Q: The target is the C-terminal domain of an AMP-binding enzyme from Endopterygota, the insects with complete metamorphosis, and the binder is an antibody Fv with one heavy and one light variable domain.
Target sequence: MAASTRAVSPTELENLILEIEGIIDAAVVGVPDDLAGEVPRAYVVTKPGQNLNEEDIQKFVSSKVTHYKKLAGGVKFINSIPRNPSGKILRNELKIQHS
Starting heavy and light sequences: VH: QVQLVQSGAEVKKPGSSVKVSCKASGGDIYFFRISWVRQAPGQGLEWMGWIVRISDSTNYAQKFQGRVIITADESSNTAYMELNSLKSEDTAVYYCAKVRVEYDRLNPGGASIYLDIWGQGTMVTVSS VL: DIVLTQTPLSLPVSLGDQASISCRSSQSVLLSDGNSFLHWYLQKPGQSPKLLIYKVSNRFSGVPDRFSGSGSGTDFTLKISRVEAEDLGVYFCSQSDHDLRITFGAGTKLELK

Computed backbone of the complex, before any changes:
């Protein structure tokens, strides 16, 4: 079975997700996938009281990207995205803490 | 990329209503905020209000409260602005624009809001 | 309600001049990270307005680096280091309040002498 290895920019997907009304913060990381090798997963922080679910985010992203850039690793809603003092997203901490 | 295309120019009589459409392409209006802004001939920009469908929220400028109705139809991907009880002072170009919101990560009640994509404008002339 | 006061209302220039446009807000509005809500738009003759600068100093995509924004609190400035013909038009500053209600300045017309 051949795995797909197309490159995906986490920043491109993060910027798209941030266009959705009610998203405060977003981070995208690659997670393991049996067929594709690695697929993108989004971690999102929403404004309190928003009626926003994974299906909404998946619908928005899939309408704007090619199939291999879709969020095949799913969407997780978390309280905050870990960042260093300069504001850079600590992507490896996301993979470890919220796998 | 998102584009906004508005309905054509209209001539209206005082006391009537106008409904301007704003069709989006390259994005689903359900997920972003649409604002309406008008500009009378030779004048500046005047904010009228906005709608965001995903949160079922609208907000209108006080000047237009009670006369303006802003709606959006997800199935046609189109936003609408209806202005009732027209007066000659309502003669203007009416713009729709996509709103970009950047929330304060530490205090989500705070946000920065700006208009990144604008429609081409719709001239509405109110004359007897 | 926020009131934005632009000066000057008309700014005659020669091509190649430096231009400076002021916007003063009746209220100081800051995010927790110190960023401000003030934005700049350019409306070229016969066109719809376009975003130029967002959050005081960030140039929007495709905006040349001869445009710069600065300021804090209630006082903000847009500068053009060398005016070109394509820069002519009306410049508007804009701000929003806590309810995301938008206010525009009256505009500054940048025009040839």
């Amino acid at each position: 079975m051949a795995a797909s290895t197309r490159a995906v920019s986490p920043t491109e997907l993060e910027n798209l997700i941030l266009e959705i009304e009610g998203i405060i913060d977003a981070a995208v990381v690659g997670v393991p996938d049996d067929l594709a090798g690695e697929v993108p997963r989004a971690y999102v922080v929403t404004k309190p009281g928003q009626n926003l679910n994974e299906e909404d985010i998946q619908k928005f992203v899939s309408s704007k990207v090619t199939h291999y850039k879709k969020l095949a690793g799913g969407v997780k809603f978390i309280n905050s995205i870990p960042r260093n003092p300069s504001g850079k997203i600590l992507r490896n901490e996301l993979k470890i803490q919220h796998s | 990329q998102v584009q906004l295309v508005q309905s054509g120019a209209e001539v209206k009589k005082p006391g009537s209503s106008v409904k301007v459409s704003c069709k989006a392409s390259g994005g689903d209006i359900y997920f972003f905020r649409i604002s309406w802004v008008r500009q009378a001939p030779g004048q500046g920009l005047e904010w009228m209000g906005w709608i965001v469908r995903i949160s079922d929220s609208t907000n209108y400028a006080q000047k237009f409260q009670g006369r303006v109705i802003i709606t959006a139809d997800e199935s046609s991907n189109t936003a609408y602005m209806e202005l009732n009880s027209l007066k000659s002072e309502d003669t203007a170009v009416y713009y729709c624009a996509k709103v970009r919101v950047e929330y304060d990560r530490l205090n989500p009640g705070g946000a920065s809001i700006y208009l990144d994509i604008w429609g081409q404008g719709t001239m509405v002339t109110v004359s007897s | 309600d926020i009131v934005l006061t632009q000066t000057p209302l008309s700014l005659p220039v020669s091509l190649g001049d430096q231009a400076s446009i002021s916007c003063r807000s009746s209220q100081s509005v800051l995010l927790s990270d110190g960023n401000s809500f003030l934005h700049w738009y350019l409306q070229k003759p016969g066109q719809s307005p376009k975003l130029l600068i967002y959050k005081v100093s960030n140039r929007f995509s495709g905006v040349p680096d001869r445009f710069s924004g600065s300021g804090s609190g209630t006082d903000f400035t847009l500068k053009i280091s060398r005016v070109e013909a394509e820069d002519l038009g009306v410049y508007f500053c804009s701000q929003s309040d806590h309810d995301l209600r938008i206010t525009f300045g009256a505009g500054t017309k940048l025009e040839l002498k």
Where on the target does the antibody sit?

A: It sits on a patch built around the target's Glu21, in the loop running from Ile20 to Ile23. Beside it lie a short strand with Ile24 and Asp25, a helix carrying Asp56, Lys59, Phe60 and Lys64, and a loop from Lys47 to Leu52. The patch mixes acidic residues (Glu19, Glu21, Asp25, Asp56), basic ones (Lys47, Lys59, Lys64, Arg83) and greasy ones (Ile20, Ile24, Leu52, Phe60). Residues are numbered straight along each chain as shown, not by an antibody scheme.

Q: How does the starting antibody use that patch, and how firm is the evidence?

A: The heavy chain does the work. In CDR-H1, Arg33 forms a salt bridge with the target's Glu21, Asp28 forms one with Lys59, and Phe31 packs among Ile20, Asp56, Lys59 and Phe60. In CDR-H2, Val52 and Ile54 lean on Glu21, and Ile54 also reaches Leu52. In CDR-H3, Tyr103 hydrogen-bonds to Glu21 and Arg105 pairs with Asp25. As for evidence, every structure here is a model and every verdict on binding is computed from the predicted interface, not measured. Each candidate is compared with the baseline, the best design so far.

Q: Start with CDR-H1. What does heavy p.Phe32Arg do?

A: In the baseline, heavy Phe32 makes only a light contact with the target's Glu19. The edit is predicted to be neutral, so Phe32 stays. Arg32 does find partners: it forms a salt bridge with Glu19 and packs against Phe60. But it also brings its positive charge close to the target's Lys64, and the model no longer shows heavy Asp28 paired with Lys59 or heavy Tyr103 hydrogen-bonded to Glu21. The likely reading is that these gains and losses roughly cancel.

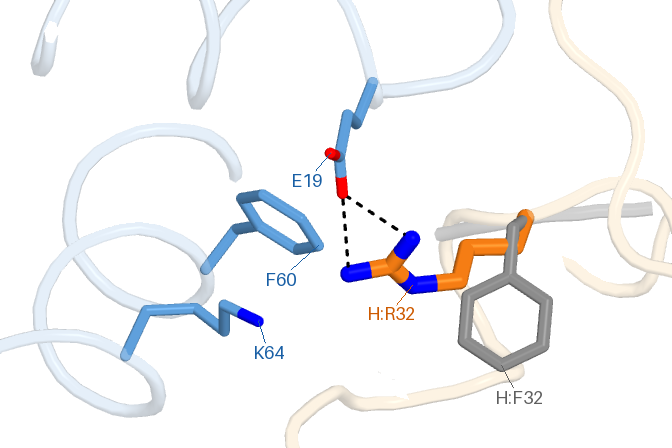
Heavy p.Phe32Arg, with the old side chain in gray, the new one in orange and the target's Glu19, Phe60 and Lys64 in blue. Only one of the repeated predictions is pictured each time, with dashes for its possible hydrogen bonds; only those that persist from model to model count as bonds in the text.

Q: Now CDR-H3. What about heavy p.Arg100Tyr, which trades a positive charge for an aromatic ring?

A: Heavy Arg100 grazes the target's Asn15, Leu18 and Glu19 at the edge of the patch. The candidate underperforms the baseline in silico, and Arg100 is kept. The model doesn't place the edited interface with confidence, so no new contacts can be read from it. A plausible reason is the lost positive charge near acidic Glu19.

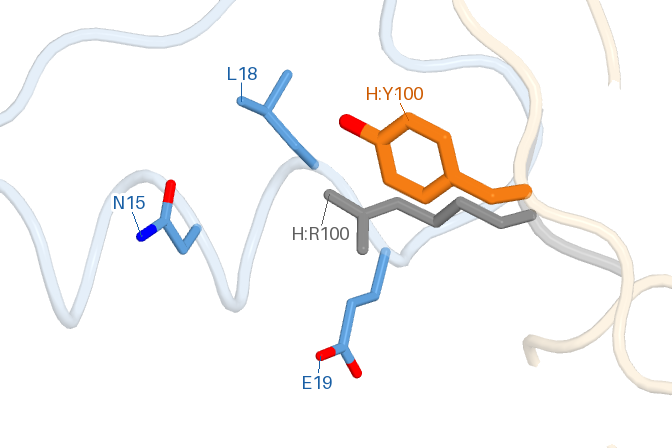
Heavy p.Arg100Tyr beside the target's Asn15, Leu18 and Glu19.

Q: What does heavy p.Gly26Glu do, at the start of CDR-H1?

A: Gly26 has no side chain to offer, but its backbone hydrogen-bonds to the target's Lys64. With glutamate there, the candidate is predicted to bind more weakly, and the baseline keeps its glycine. The edited interface has no reliable placement. Glutamate might have been expected to attract Lys64, so charge alone doesn't explain the result; adding a side chain may disturb a loop that relies on glycine.

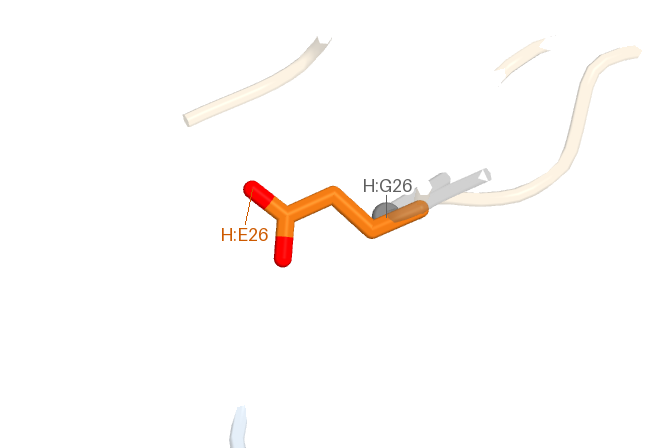
Heavy p.Gly26Glu, with no target residue close enough to be drawn.

Q: Back at position 100, what happens with a full charge reversal, heavy p.Arg100Asp?

A: The residue being replaced is the same arginine, lightly touching Asn15, Leu18 and Glu19. This candidate ranks worse than the baseline, which is unchanged. Once more the model is too unsure of the interface to show what the new residue touches. An aspartate near the target's Glu19 would set negative against negative, which fits the idea that this spot prefers a positive charge.

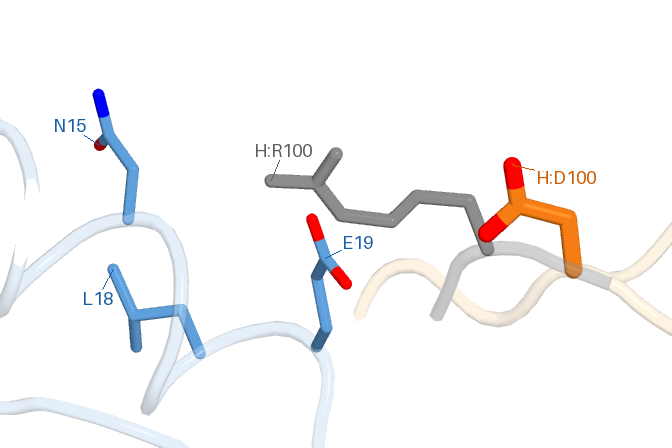
Heavy p.Arg100Asp beside the target's Asn15, Leu18 and Glu19.

Q: Heavy p.Arg105Lys keeps the charge but changes the shape. How does it fare?

A: Heavy Arg105 forms a salt bridge with the target's Asp25 and packs on both Asp25 and Arg83, despite sharing a positive charge with Arg83. Swapping in lysine leaves predicted affinity about level, and the baseline keeps arginine. Lys105 still packs on Asp25, though the salt bridge and the Arg83 contact are no longer seen. Nearby, heavy Tyr103 shifts, gaining Ile23 but losing Gly22 and its hydrogen bond to Glu21. Retaining the positive charge near Asp25 may be what keeps the candidate level.

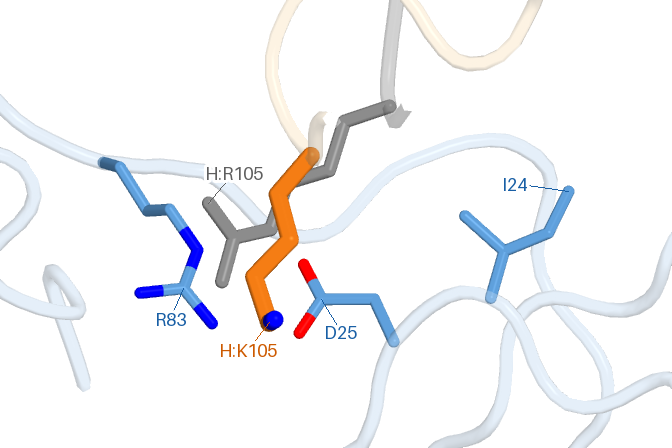
Heavy p.Arg105Lys near the target's Ile24, Asp25 and Arg83.

Q: Heavy p.Phe31Tyr adds just one hydroxyl. Does that matter?

A: Heavy Phe31 packs against the target's Ile20, Asp56, Lys59 and Phe60, while its backbone hydrogen-bonds to the backbone of Glu21. The edit is predicted to be deleterious, and Phe31 remains. No trustworthy placement comes with it, so the contacts can't say what went wrong. One possibility is that the extra polar group is poorly accommodated where a purely greasy ring packs.

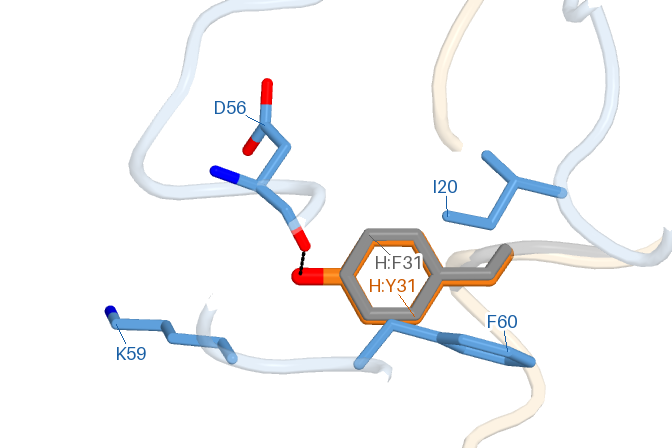
Heavy p.Phe31Tyr near the target's Ile20, Asp56, Lys59 and Phe60.

Q: What about heavy p.Tyr103Arg, in the middle of CDR-H3?

A: Heavy Tyr103 hydrogen-bonds to the target's Glu21 and packs on Gly22, Ile24 and Lys47. With arginine in its place, predicted affinity falls, so the tyrosine stays. The model gives no dependable view of the new contacts. Arginine could in principle pair with Glu21, but it would also bring a positive charge towards Lys47, and that is a likely cost.

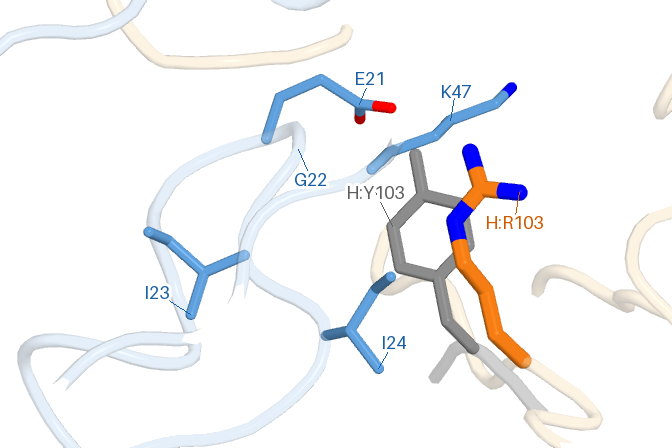
Heavy p.Tyr103Arg, laid onto the earlier design's pose, with the target's Glu21, Gly22, Ile23, Ile24 and Lys47.

Q: And heavy p.Arg105Glu, the opposite charge at a position already tried with lysine?

A: The baseline residue is again Arg105, bridged to the target's Asp25 and packed beside Arg83. The glutamate candidate ranks worse, and the baseline doesn't move. Its interface isn't confidently modelled. Glutamate could suit Arg83 but would face Asp25 with a like charge, so the outcome, set beside lysine's, suggests that Asp25 matters more here.

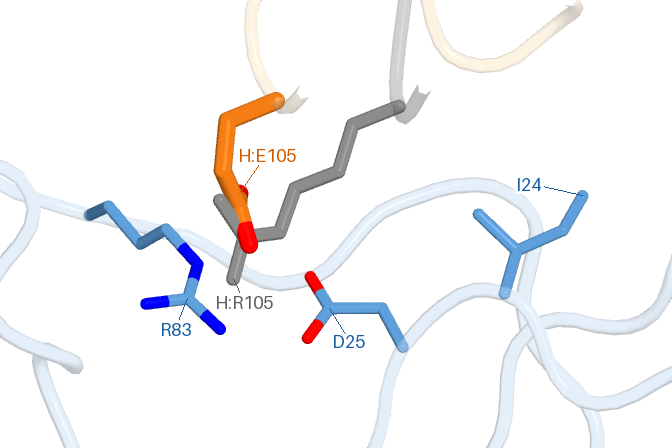
Heavy p.Arg105Glu, laid onto the earlier design's pose, with the target's Ile24, Asp25 and Arg83.

Q: Return to position 32, this time with heavy p.Phe32Tyr. What changes?

A: Heavy Phe32 has only its faint contact with the target's Glu19. The tyrosine candidate outperforms the baseline by a wide margin in silico, and becomes the new baseline. Tyr32 packs on the target's Phe60 and hydrogen-bonds to Lys64. It probably helps that tyrosine offers both an aromatic face and a polar group without arginine's positive charge near Lys64.

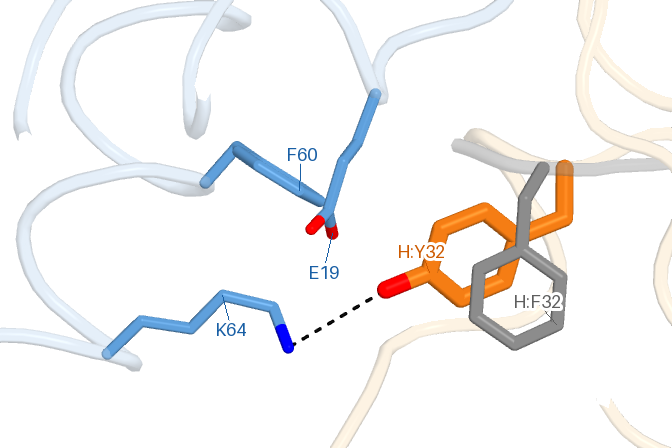
Heavy p.Phe32Tyr with the target's Glu19, Phe60 and Lys64.

Q: With Tyr32 in place, does heavy p.Arg100Tyr look any different?

A: Arg100 still only skims the target's Asn15, Leu18 and Glu19. In this background too, the edit is predicted to bind more weakly, and Arg100 is retained. This time the new residue can be seen: Tyr100 lightly touches Leu18 and Glu19. As before, loss of the positive charge near Glu19 is the simplest explanation.

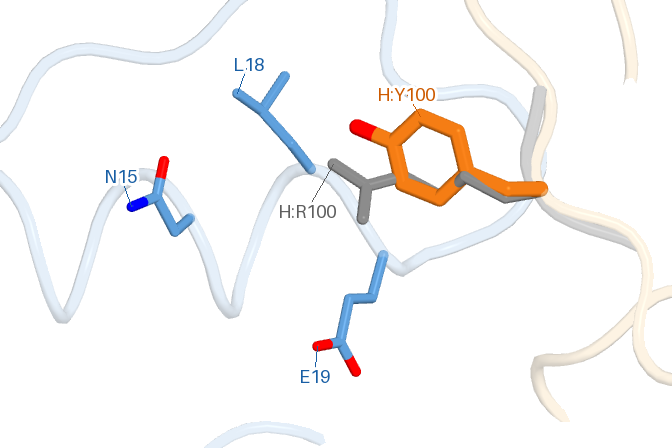
Heavy p.Arg100Tyr, in the Tyr32 background, beside the target's Asn15, Leu18 and Glu19.

Q: Try a gentler change at the glycine, heavy p.Gly26Ser.

A: The contact at stake is the hydrogen bond from Gly26's backbone to the target's Lys64. Even this small edit underperforms in silico, and glycine stays in the baseline. Ser26 holds no steady contact with the target, so the backbone bond is gone from the model. Since both serine and glutamate rank worse, the loop may need the freedom that only glycine gives.

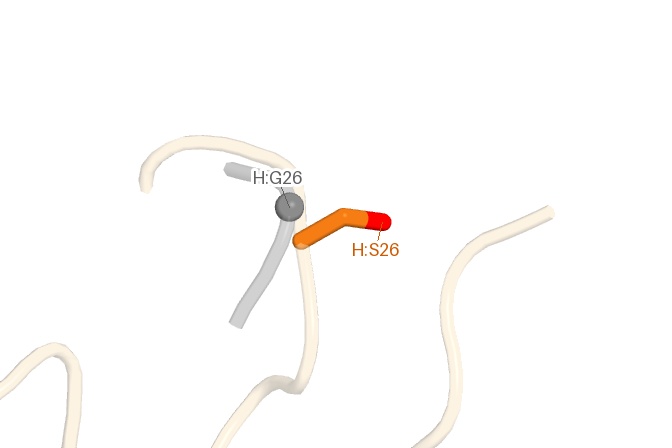
Heavy p.Gly26Ser, with no target residue close enough to be drawn.

Q: Now the light chain. What does light p.Leu100Glu do in CDR-L3?

A: Light Leu100 has no steady contact with the target. The edit is predicted to be beneficial, and it joins Tyr32 in the baseline. Glu100 forms a salt bridge with the target's Lys47, giving the light chain a direct role. Heavy Arg33 now also sits near Lys47, a like-charge approach that evidently doesn't cancel the gain. Opposite charges meeting at Lys47 are the likely source of the benefit.

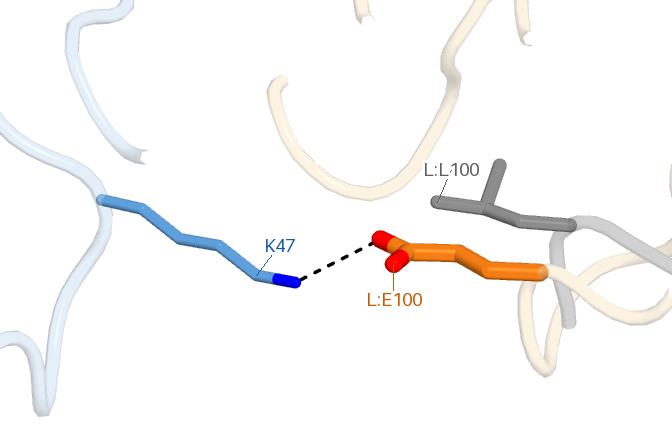
Light p.Leu100Glu with the target's Lys47.

Q: Heavy p.Leu106Ile swaps one greasy side chain for another of the same size. Any effect?

A: Heavy Leu106, in CDR-H3, makes no steady contact with the target. The candidate ranks level with the baseline, which keeps leucine. Ile106 makes no steady contact either, so a change this conservative, away from the interface, has little to act on.

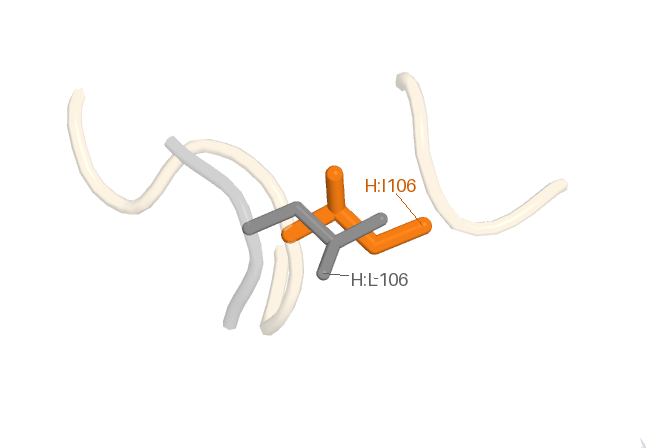
Heavy p.Leu106Ile, with no target residue close enough to be drawn.

Q: And heavy p.Val101Thr, also in CDR-H3?

A: Heavy Val101 just brushes the target's Glu21. With threonine, the candidate is predicted to bind more tightly, and the edit is carried forward. Thr101 hydrogen-bonds to Glu21, while heavy Arg33 is no longer listed close to Lys47. The probable reason is that threonine's hydroxyl gives acidic Glu21 a polar partner that valine can't.

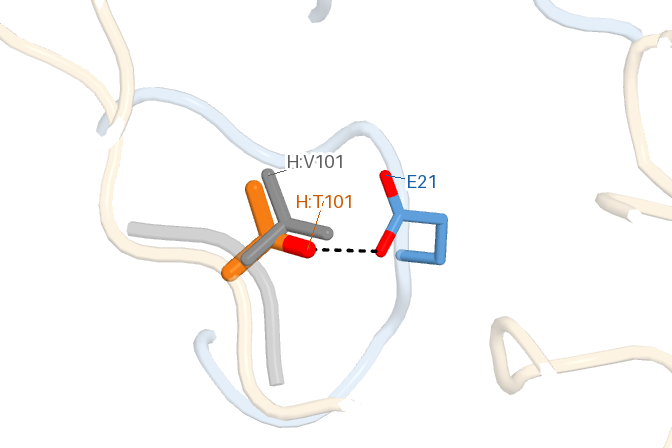
Heavy p.Val101Thr with the target's Glu21.

Q: What follows from light p.Phe37Tyr in CDR-L1?

A: Light Phe37 has no lasting contact with the target. The edit is predicted to be neutral, so phenylalanine stays. Tyr37 doesn't reach the target either. Heavy Arg33 again comes near Lys47, but that shift carries no visible penalty. With the edited residue away from the target, its added hydroxyl has no partner there.

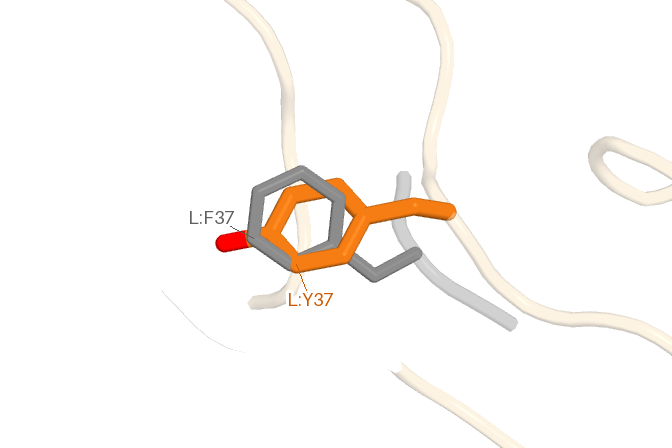
Light p.Phe37Tyr, with no target residue close enough to be drawn.

Q: What if heavy Arg33 itself is reversed, as heavy p.Arg33Asp?

A: Heavy Arg33 both packs on the target's Glu21 and forms a salt bridge with it. Predicted affinity falls sharply with aspartate, and the baseline keeps arginine. The model can't settle on an interface for this candidate. The probable cause is simple: an attraction at the centre of the patch becomes a repulsion between two acids.

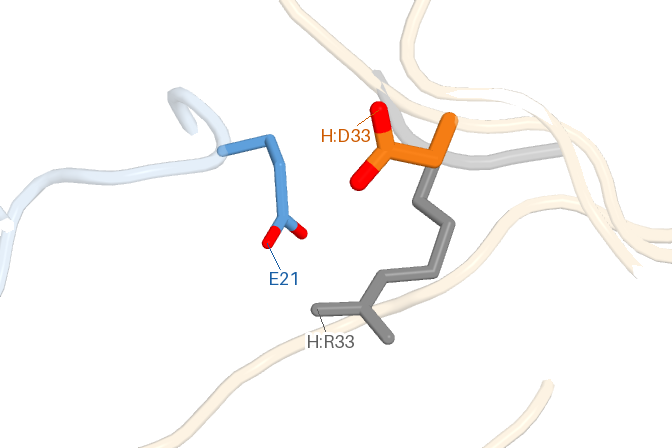
Heavy p.Arg33Asp, laid onto the earlier design's pose, with the target's Glu21.

Q: Light p.Ser36Thr adds a methyl group in CDR-L1. Does it register?

A: Light Ser36 isn't in steady contact with the target. The candidate performs on a par with the baseline, and serine is kept. Thr36 makes no steady contact either, so the small increase in size probably goes unfelt at the interface.

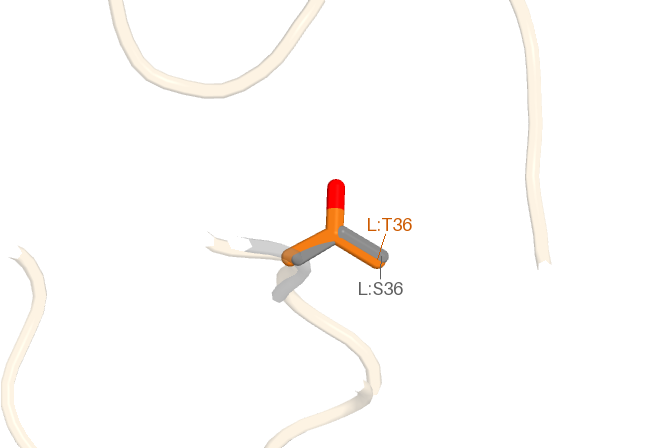
Light p.Ser36Thr, with no target residue close enough to be drawn.

Q: And heavy p.Glu102His, between two CDR-H3 residues that do touch the target?

A: Heavy Glu102 itself has no steady contact with the target. Replacing it makes no real difference to the predicted ranking, and glutamate stays. His102 finds no steady contact either. The model does lose the hydrogen bond between heavy Tyr32 and the target's Lys64, yet the ranking holds; the contacts don't explain why.

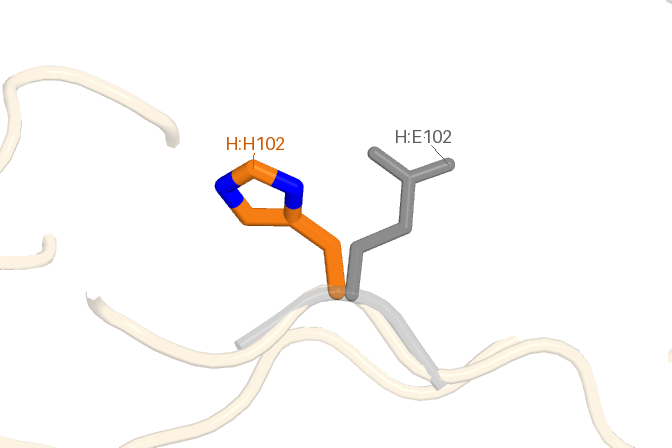
Heavy p.Glu102His, with no target residue close enough to be drawn.

Q: Which design stands as the overall best, and what does it carry?

A: It is the baseline with heavy p.Phe32Tyr + heavy p.Val101Thr + light p.Leu100Glu, and it ranks far better than the starting antibody in silico, with a confidently predicted interface.
Final heavy and light sequences: VH: QVQLVQSGAEVKKPGSSVKVSCKASGGDIYFYRISWVRQAPGQGLEWMGWIVRISDSTNYAQKFQGRVIITADESSNTAYMELNSLKSEDTAVYYCAKVRTEYDRLNPGGASIYLDIWGQGTMVTVSS VL: DIVLTQTPLSLPVSLGDQASISCRSSQSVLLSDGNSFLHWYLQKPGQSPKLLIYKVSNRFSGVPDRFSGSGSGTDFTLKISRVEAEDLGVYFCSQSDHDERITFGAGTKLELK

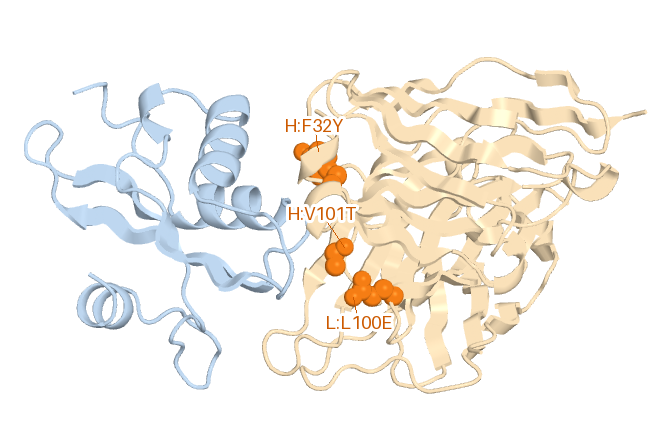
The whole final complex, with the target in pale blue, the binder in pale orange and the side chains that differ from the start as orange spheres.

Q: So what does this target want from a binder?

A: The predictions favor a positive charge facing Glu21, where heavy Arg33 sits; reversing it brings a large predicted loss. Around the same glutamate they favor polar partners, Tyr103 and Thr101. Arginine does worse than tyrosine at 103, so meeting Glu21 with charge isn't a recipe for every position.

At the edges, the pattern is matching charge. Heavy 105 wants a positive side chain near Asp25: lysine holds level with arginine, glutamate ranks worse. Heavy 100 seems to want arginine near Glu19, since tyrosine and aspartate both rank worse. Light 100 does well with an acid that can pair with Lys47.

On the helix, heavy 32 favors tyrosine, which packs on Phe60 and can bond to Lys64, though the neutral histidine edit at 102 leaves open how much that bond contributes. Heavy 31 prefers phenylalanine to tyrosine, and heavy 26 prefers glycine to either residue tried. Heavy Asp28, Val52, Ile54 and Pro108 also make contact, but they are never varied, so their importance is untested.

What to avoid is like charge set against the patch's acids, side chains at Gly26, and the assumption that a new contact always pays: Arg32 gains a salt bridge and still only breaks even. Conservative edits at positions that don't touch the target, such as heavy 106 or light 36 and 37, are expected to change little.